The target is ubiquitin-like protein 3.

Target sequence: MTTQRDLDMVHLRLILVSGKTQDFTFSPNDSATDIAKHVFDNWPAGWEEEQVSSPSILRLIFQGRFLHGNVTLGALKLPPGRTTVMHLVARETLPEPNSHDEQTLTPPEPRW

Starting antibody Fv, with its heavy (H:) and light (L:) chains each numbered sequentially: VH: QVQLVQSGAEVKKPGASVKVSCKASGYTFSKDIIHWVRQAPGQGLEWMGWIFPDAGIKNYAQKVQGRVTMTADTSTSTAYMDLRSLRSDDTAVYYCAREVYEGVMAVWGQGTTVTVSS VL: DIVMTQTPLSLSVTPGQPASISCKSSQSLDQGGGQIDLYWYLQKPGQPPQLLIYEVSNRFSGVPDRFSGSGSGTDFTLKISRVEAEDVGIYYCMQETHLPITFGQGTKVEIK

Predicted structure:
Amino acid sequence: MTTQRDLDMVHLRLILVSGKTQDFTFSPNDSATDIAKHVFDNWPAGWEEEQVSSPSILRLIFQGRFLHGNVTLGALKLPPGRTTVMHLVARETLPEPNSHDEQTLTPPEPRW
Amino acid sequence: QVQLVQSGAEVKKPGASVKVSCKASGYTFSKDIIHWVRQAPGQGLEWMGWIFPDAGIKNYAQKVQGRVTMTADTSTSTAYMDLRSLRSDDTAVYYCAREVYEGVMAVWGQGTTVTVSS
Amino acid sequence: DIVMTQTPLSLSVTPGQPASISCKSSQSLDQGGGQIDLYWYLQKPGQPPQLLIYEVSNRFSGVPDRFSGSGSGTDFTLKISRVEAEDVGIYYCMQETHLPITFGQGTKVEIK
């Protein structure tokens, strides 16, 4: 069981905008949000210049798109036994447009 | 006020290159994705790719892979799309668009008409 | 590539009457985590496209409540409950679930 779980873990190499990298191991059940929080809470030595103010700013890019926060590593159908490369970037995403504070989300409105 | 202002119309011959600029204002340019989308006369929208300016991270549509280069200059808040080896079927209006939330291209440039003719 | 097929391609509507536009994808747009990256844009004459609906059914800020979206899997619908003169233009569905991003062919809506 413990050996089988170790074989089921996902190995990620996260690459920062600066080009710095760090390897992490996650469960297939970990979501993009879980990964961002883990990295934020366990910020690697040497990444001090890239420090962010909250985990919600951290986003993962995989295969040319940003991962939604709820997407789990298990849903990505990753090659088993290989390290998967993802970019970890700071992106200040506006809250979802239909949140309770939607007025702060609106870009200049089109003529309507 | 968030705006994207694109460079002016271009007329080119087949085999030439074009570089369209997209200058951003009113937001933090480096932290949002810029998409490039084109529209041939009387046709629909065709996605060409995107760039995340902060790191120059890019993804190109396969149809234009090898002929397109997307770049960004964060010091001038300007994104660029360079399309090489132009063909007559590259004649289109080229748009840049800012993604403000997953897939939400909420702010578009005014468009740049590129005409390729012999 | 995901092919997005819109029907009808052209629609002539008496002012104040409803309109309905179908968008069908060549593959399911359902992804893990429950999100569906299906969007609707309107391109009014002489203007760039503008966002109407994000993630199937959510109206973007400032979009009138006469616009609504629905659907799942491969079948999606945009409805306009009462078409007004300002609604004239070409409507596009777009998917981001699978790269490359692809648009439907467009549906031209006119007032008769």
């Amino acid at each position: 069981m413990t050996t089988q779980r170790d074989l089921d873990m996902v190995h990620l190499r996260l690459i920062l905008v600066s080009g710095k990298t760090q390897d992490f191991t996650f469960s297939p059940n970990d979501s993009a949000t879980d990964i961002a929080k883990h990295v934020f809470d366990n910020w690697p030595a040497g990444w001090e210049e890239e420090q962010v103010s909250s985990p919600s700013i951290l986003r993962l890019i995989f295969q040319g798109r940003f991962l939604h926060g709820n997407v789990t590593l298990g849903a990505l159908k990753l090659p088993p036994g290989r390290t998967t490369v993802m970019h970890l970037v700071a992106r200040e995403t506006l809250p979802e447009p239909n949140s309770h504070d939607e007025q702060t989300l609106t870009p200049p409105e089109p003529r309507w | 006020q968030v705006q994207l202002v694109q460079s002016g119309a271009e007329v080119k011959k087949p085999g030439a290159s074009v570089k369209v600029s997209c200058k951003a204002s009113g937001y933090t340019f480096s932290k949002d994705i810029i998409h490039w989308v084109r529209q041939a006369p009387g046709q629909g929208l065709e996605w060409m790719g995107w760039i995340f300016p902060d790191a120059g991270i890019k993804n190109y549509a396969q149809k234009v892979q090898g002929r397109v280069t997307m770049t960004a200059d964060t010091s001038t808040s300007t994104a660029y799309m360079d399309l090489r080896s132009l063909r007559s079927d590259d004649t289109a209006v080229y748009y840049c668009a800012r993604e403000v939330y997953e897939g939400v291209m909420a702010v578009w440039g005014q468009g740049t008409t590129v005409t390729v003719s012999s | 590539d995901i092919v997005m097929t819109q029907t009808p391609l052209s629609l002539s509507v008496t002012p104040g009457q409803p309109a309905s536009i179908s968008c069908k994808s060549s593959q399911s747009l359902d992804q893990g985590g429950g999100q569906i990256d299906l969007y609707w844009y309107l391109q009014k004459p002489g203007q760039p496209p503008q966002l109407l609906i994000y993630e199937v059914s959510n109206r973007f800020s400032g979009v009138p409540d006469r616009f609504s979206g629905s659907g799942s899997g491969t079948d999606f619908t945009l409805k306009i409950s009462r078409v007004e003169a300002e609604d004239v233009g070409i409507y596009y569905c777009m998917q981001e679930t699978h790269l490359p991003i692809t648009f439907g062919q467009g549906t031209k809506v006119e007032i008769k």

Every structure here is computed, and every statement about binding rests on a prediction of the interface, not on a measurement.

## Variant 1: L:Tyr54Val

L:Tyr54Val underperforms in silico, so the starting design remains the current lead. This framework tyrosine lies against the target's Glu96 and Pro97 and hydrogen-bonds to Asn98, including its backbone. With valine, the complex cannot be modelled reliably. A short, branched side chain probably cannot replace the broad ring on this target loop.

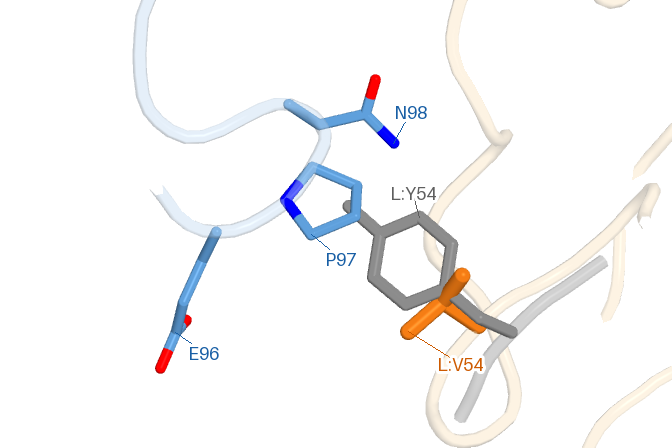
L:Tyr54Val beside target Glu96, Pro97 and Asn98, with the old side chain in gray, the new one in orange and target residues in blue. Only one of the repeated predictions is pictured each time, with dashes for its possible hydrogen bonds; the text goes by what most predictions agree on, which may be fewer bonds.

## Variant 2: H:Lys31Ser

With H:Lys31Ser, predicted binding is stronger, and the variant becomes the current lead. The lysine, in CDR-H1, only grazes the target's Ala90, Arg91 and Glu92, and serine is similarly peripheral. Elsewhere, L:Leu99 gains contact with target Arg65, while H:Trp50 loses contact with target Ile61 and H:Glu99 loses a backbone hydrogen bond to Arg91. Removing a positive charge near Arg91 may help, but the contacts offer no clear explanation.

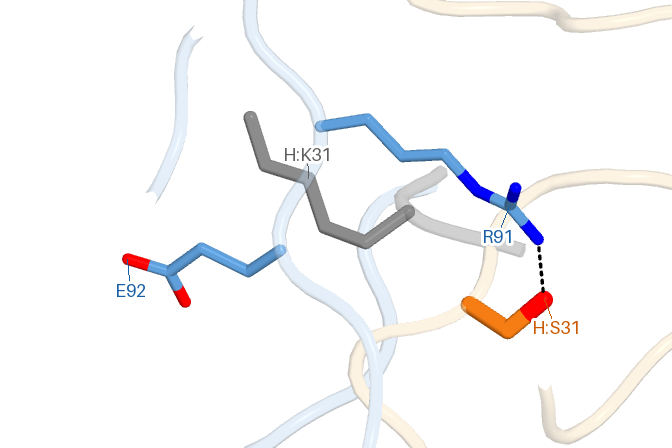
H:Lys31Ser near target Arg91 and Glu92, with the old binder laid onto the new pose.

## Variant 3: H:Phe52Glu

H:Phe52Glu makes predicted binding far weaker. In the current lead, this CDR-H2 phenylalanine rests against the target's Phe66, Val89 and Arg91; the variant yields no dependable arrangement. Although glutamate could in principle pair with the arginine, it removes the ring and brings a charge to a largely nonpolar patch, where shedding water is likely to be costly.

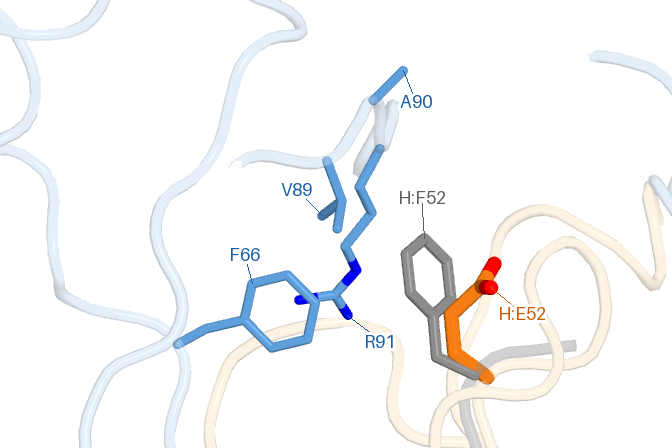
H:Phe52Glu laid onto the earlier pose, near target Phe66, Val89, Ala90 and Arg91.

## Variant 4: L:Tyr54Trp

L:Tyr54Trp performs about level with the current lead in silico and is not kept. Tryptophan still covers the target's Glu96 and Pro97, but lacks the hydrogen bonds that tyrosine makes to Glu96 and the Asn98 backbone. A close approach of like charges, L:Glu55 and target Glu96, also disappears. Set beside the valine result, this suggests that an aromatic face matters more here than the hydroxyl.

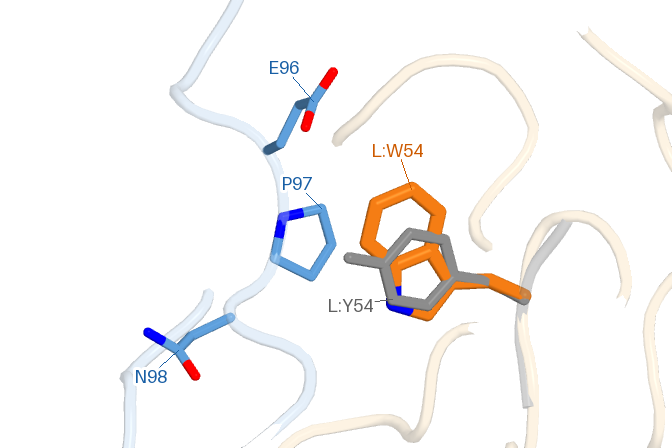
L:Tyr54Trp beside target Glu96, Pro97 and Asn98.

## Variant 5: H:Tyr101Gly and L:Gln35Val

Combining H:Tyr101Gly with L:Gln35Val leaves predicted binding essentially unchanged, and neither is carried forward. In CDR-H3, the tyrosine's packing along target Pro95, Glu96 and Pro97 gives way to a glycine backbone hydrogen bond with target Arg91. In CDR-L1, valine meets target His68 as glutamine does.

The binder also shifts: H:Val104 reaches Pro97, while H:Ile57 leaves target His87 and L:Tyr54 leaves Glu96. The new contacts may offset the losses, though the two mutations cannot be judged separately.

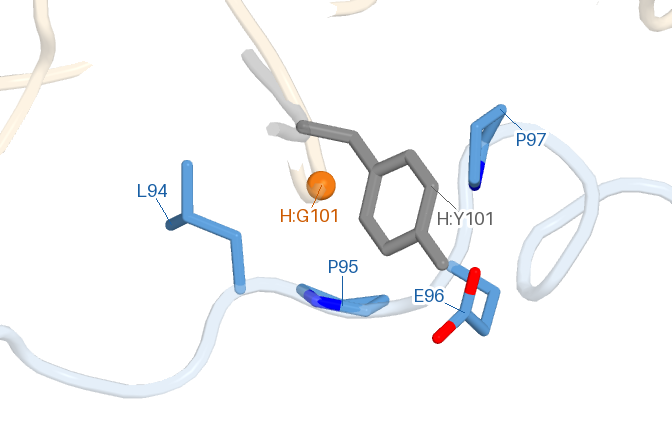
H:Tyr101Gly beside target Leu94, Pro95, Glu96 and Pro97.

## Variant 6: H:Glu102Ala

H:Glu102Ala underperforms by a wide margin in silico. The CDR-H3 glutamate forms a salt bridge with the target's Arg59 and touches its His68. Alanine has neither the charge nor the reach, and the model finds no convincing complex. The ion pair therefore looks like an anchor of the interface.

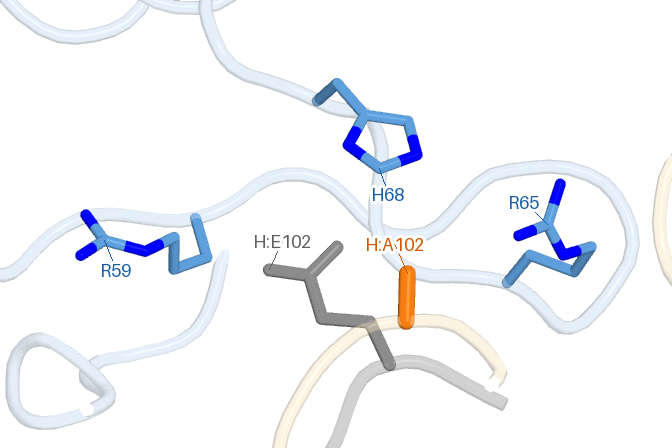
H:Glu102Ala near target Arg59, Arg65 and His68.

## Variant 7: H:Phe52Gln and L:Tyr54Thr

Predicted binding is much weaker when H:Phe52Gln accompanies L:Tyr54Thr. Two rings are lost at once, one from the target's Phe66, Val89 and Arg91, the other from its loop at Glu96 to Asn98, and the binder's placement becomes uncertain. The smaller polar replacements plausibly cover both surfaces poorly, but the share due to each is unknown.

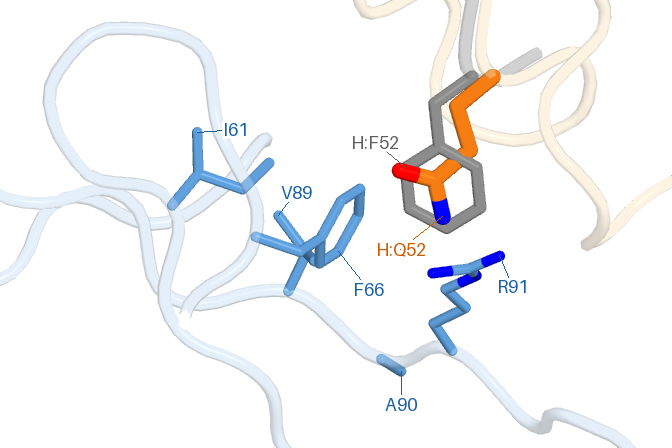
H:Phe52Gln laid onto the earlier pose, near target Ile61, Phe66, Val89 and Arg91.

## Variant 8: H:Phe52Leu

The H:Phe52Leu variant underperforms the current lead in silico. Leucine only brushes the target's Phe66 and Val89 and no longer reaches Arg91; a new contact between L:Glu86 and target Trp112 does not make up the difference. The penalty is milder than with glutamate, which suggests that nonpolar character does part of the job, while the ring's size and flatness complete it.

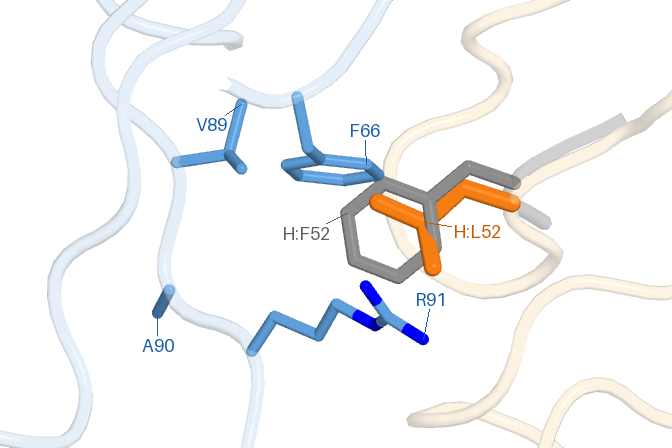
H:Phe52Leu beside target Phe66, Val89, Ala90 and Arg91.

## Variant 9: L:Glu55Leu

L:Glu55Leu makes no appreciable difference to predicted binding, and the current lead stands. The CDR-L2 glutamate sits near the target's Glu96, a potentially repulsive pairing, whereas leucine makes no consistent contact. H:Glu102 also loses its packing against target His68. The repulsion may simply be mild, as is common for charges exposed to water.

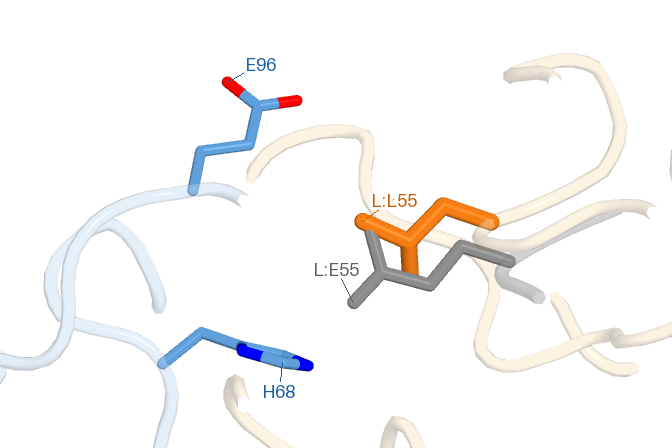
L:Glu55Leu with target His68 and Glu96.

## Variant 10: H:Trp50Phe

With H:Trp50Phe, predicted binding is far weaker. This CDR-H2 tryptophan lies over the target's Gly64 and hydrogen-bonds to its backbone, which glycine leaves unusually accessible. Phenylalanine gives no trustworthy model of the complex. It remains aromatic but lacks both the indole NH and some ring area, and either loss could be responsible.

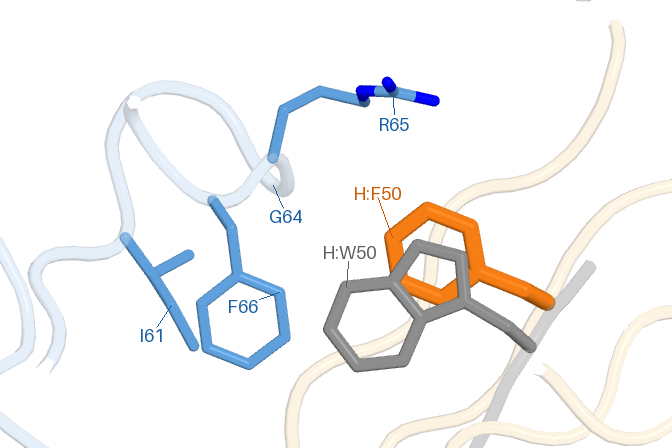
H:Trp50Phe near target Ile61, Gly64, Arg65 and Phe66.

## Variant 11: H:Ile33Val and L:Gln31Asp

Together, H:Ile33Val and L:Gln31Asp outperform the current lead in silico, and both join H:Lys31Ser. In CDR-H1, valine keeps isoleucine's contact with target Phe66 but gives up the one with Arg91. In CDR-L1, glutamine only skims the target's His68, Val71 and Ala75, whereas aspartate settles against Val71.

H:Ser31 gains a backbone hydrogen bond to Arg91, and H:Glu102 packs against target Arg59 instead of His68. Meanwhile, L:Glu96 and L:Leu99 lose contacts with target Arg65. The shorter side chains may let the surfaces seat better, but neither mutation can be credited alone.

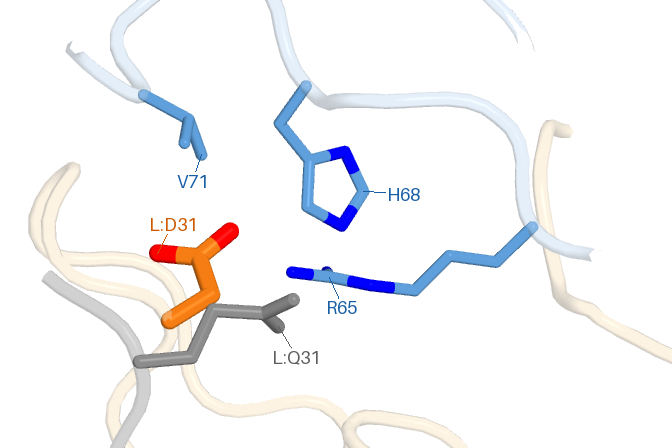
L:Gln31Asp near target Arg65, His68 and Val71.

## Variant 12: H:Phe52Leu and L:Leu99Thr

Pairing H:Phe52Leu with L:Leu99Thr weakens predicted binding, and the pair is set aside. H:Leu52 again makes only glancing contact with target Phe66 and Val89. In CDR-L3, threonine trades packing on target Gly64 for a hydrogen bond to the backbone of target Gln63. H:Ala55 gains contact with target Val17, but the H:Ser31 bond to Arg91 and the H:Glu102 packing on Arg59 disappear. Given variant 8, the missing phenylalanine is the likelier cause.

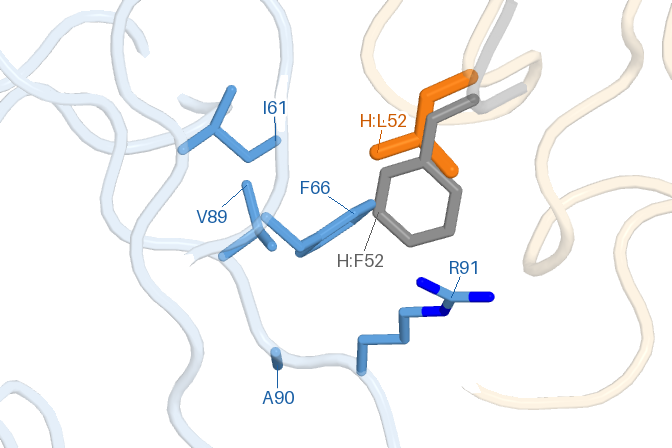
H:Phe52Leu near target Ile61, Phe66, Val89 and Arg91.

## Variant 13: H:Ile57Trp and L:Asp37Tyr

The variant carrying H:Ile57Trp and L:Asp37Tyr underperforms severely in silico. In the current lead, the CDR-H2 isoleucine fits against the target's strand residues Ile61 and His87, while the CDR-L1 aspartate touches and hydrogen-bonds to target His68. No reliable binding geometry emerges with the two large rings. Crowding at either site, or loss of the aspartate's hydrogen bond, could account for this.

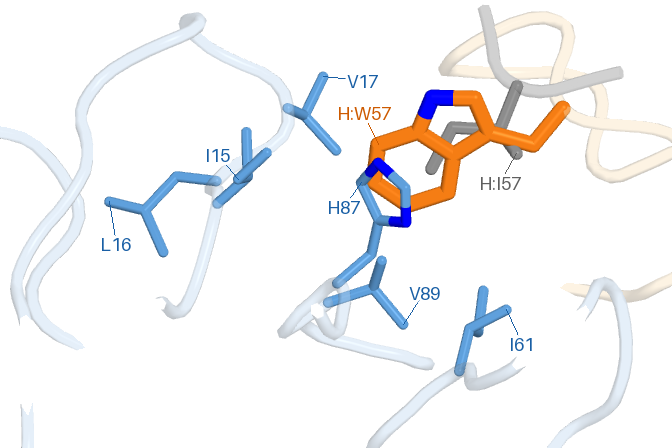
H:Ile57Trp near target Val17, Ile61, His87 and Val89.

## Variant 14: H:Phe52Val

Predicted binding is much weaker with H:Phe52Val. The phenylalanine spans the target's Phe66, Val89 and Arg91, and with valine the model cannot place the binder with any certainty. Valine is nonpolar but shorter than leucine, so it probably leaves still more of this patch uncovered.

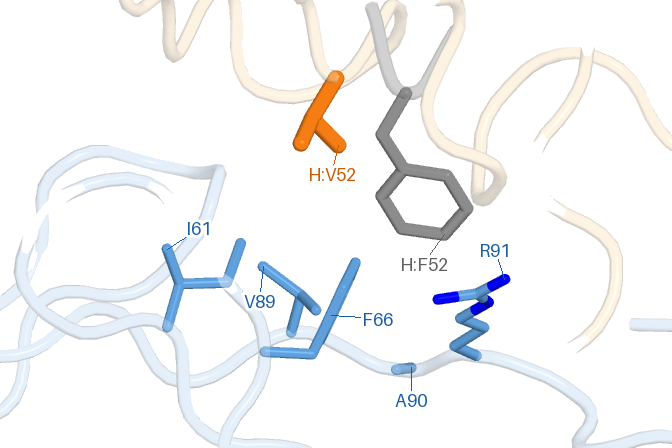
H:Phe52Val with target Ile61, Phe66, Val89 and Arg91.

## Variant 15: H:Phe52Ile and L:Gly32Asp

H:Phe52Ile with L:Gly32Asp greatly underperforms the current lead in silico. The ring again leaves the target's Phe66 patch, while aspartate replaces a CDR-L1 glycine at the fringe of target Asn70 and Ala75. The modelled complex is too uncertain to show new contacts. Isoleucine, branched near the backbone like valine, may fit poorly, although the added charge or lost flexibility in the light chain could also contribute.

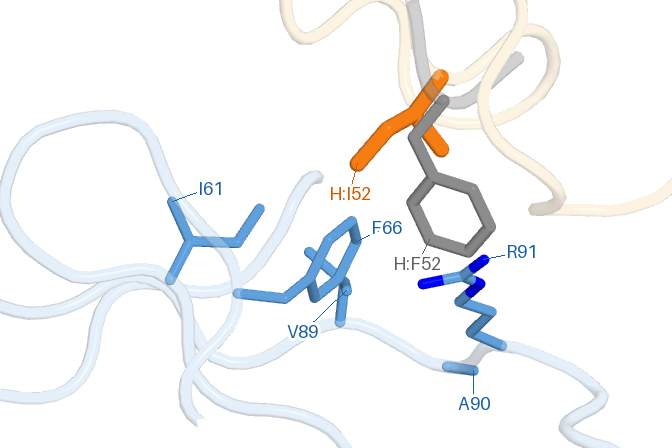
H:Phe52Ile beside target Ile61, Phe66, Val89 and Arg91.

## Variant 16: L:Leu99Thr

L:Leu99Thr alone gives stronger predicted binding and enters the current lead. Leucine's packing on target Gly64 is replaced by a hydrogen bond to the backbone of target Gln63, although H:Glu102 loses its packing on Arg59. A small hydroxyl side chain seems to suit this loop's backbone better than hydrocarbon does. The result also implies that in variant 12, H:Phe52Leu masks a useful mutation.

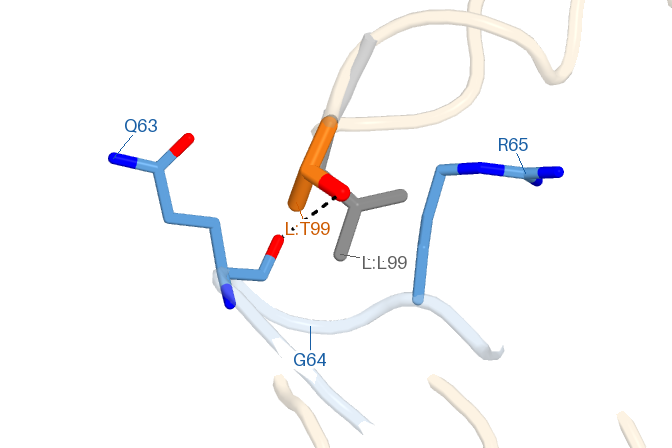
L:Leu99Thr beside target Gln63, Gly64 and Arg65.

## The final design and what the target favors

The best design of the series is variant 16, which carries H:Lys31Ser, H:Ile33Val, L:Gln31Asp and L:Leu99Thr. It far outperforms the starting design in silico, and its interface is predicted with moderate confidence.

Final sequence: VH: QVQLVQSGAEVKKPGASVKVSCKASGYTFSSDVIHWVRQAPGQGLEWMGWIFPDAGIKNYAQKVQGRVTMTADTSTSTAYMDLRSLRSDDTAVYYCAREVYEGVMAVWGQGTTVTVSS VL: DIVMTQTPLSLSVTPGQPASISCKSSQSLDDGGGQIDLYWYLQKPGQPPQLLIYEVSNRFSGVPDRFSGSGSGTDFTLKISRVEAEDVGIYYCMQETHTPITFGQGTKVEIK

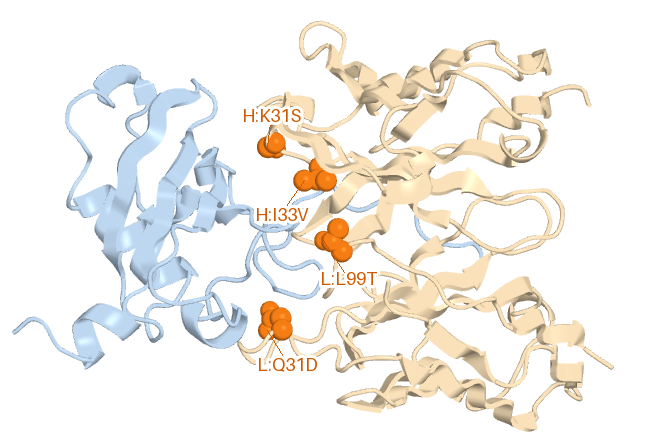
The whole final complex, with the target in pale blue, the binder in pale orange and side chains that differ from the start as orange spheres.

The predictions favor three aromatic contacts and an ion pair. H:Phe52 covers the target's Phe66, Val89 and Arg91; H:Trp50 supplies a broad ring and a backbone hydrogen bond at target Gly64; and tyrosine or tryptophan at L:54 lies on target Glu96 and Pro97. H:Glu102 provides the negative charge opposite target Arg59.

Around these anchors, the predictions prefer compact side chains: serine at H:31, threonine at L:99 to meet the target's Gln63 backbone, and H:Val33 with L:Asp31, tested only as a pair. They are indifferent to leucine at L:55 and to the joint replacement of H:Tyr101 and L:Gln35 by glycine and valine.

They disfavor trading H:Phe52 for a charged or aliphatic residue, shrinking H:Trp50 or L:Tyr54, removing the carboxylate of H:Glu102, and placing large rings at H:57 and L:37 together. For this target, the modelled gains come from preserving the anchors and adjusting the residues around them.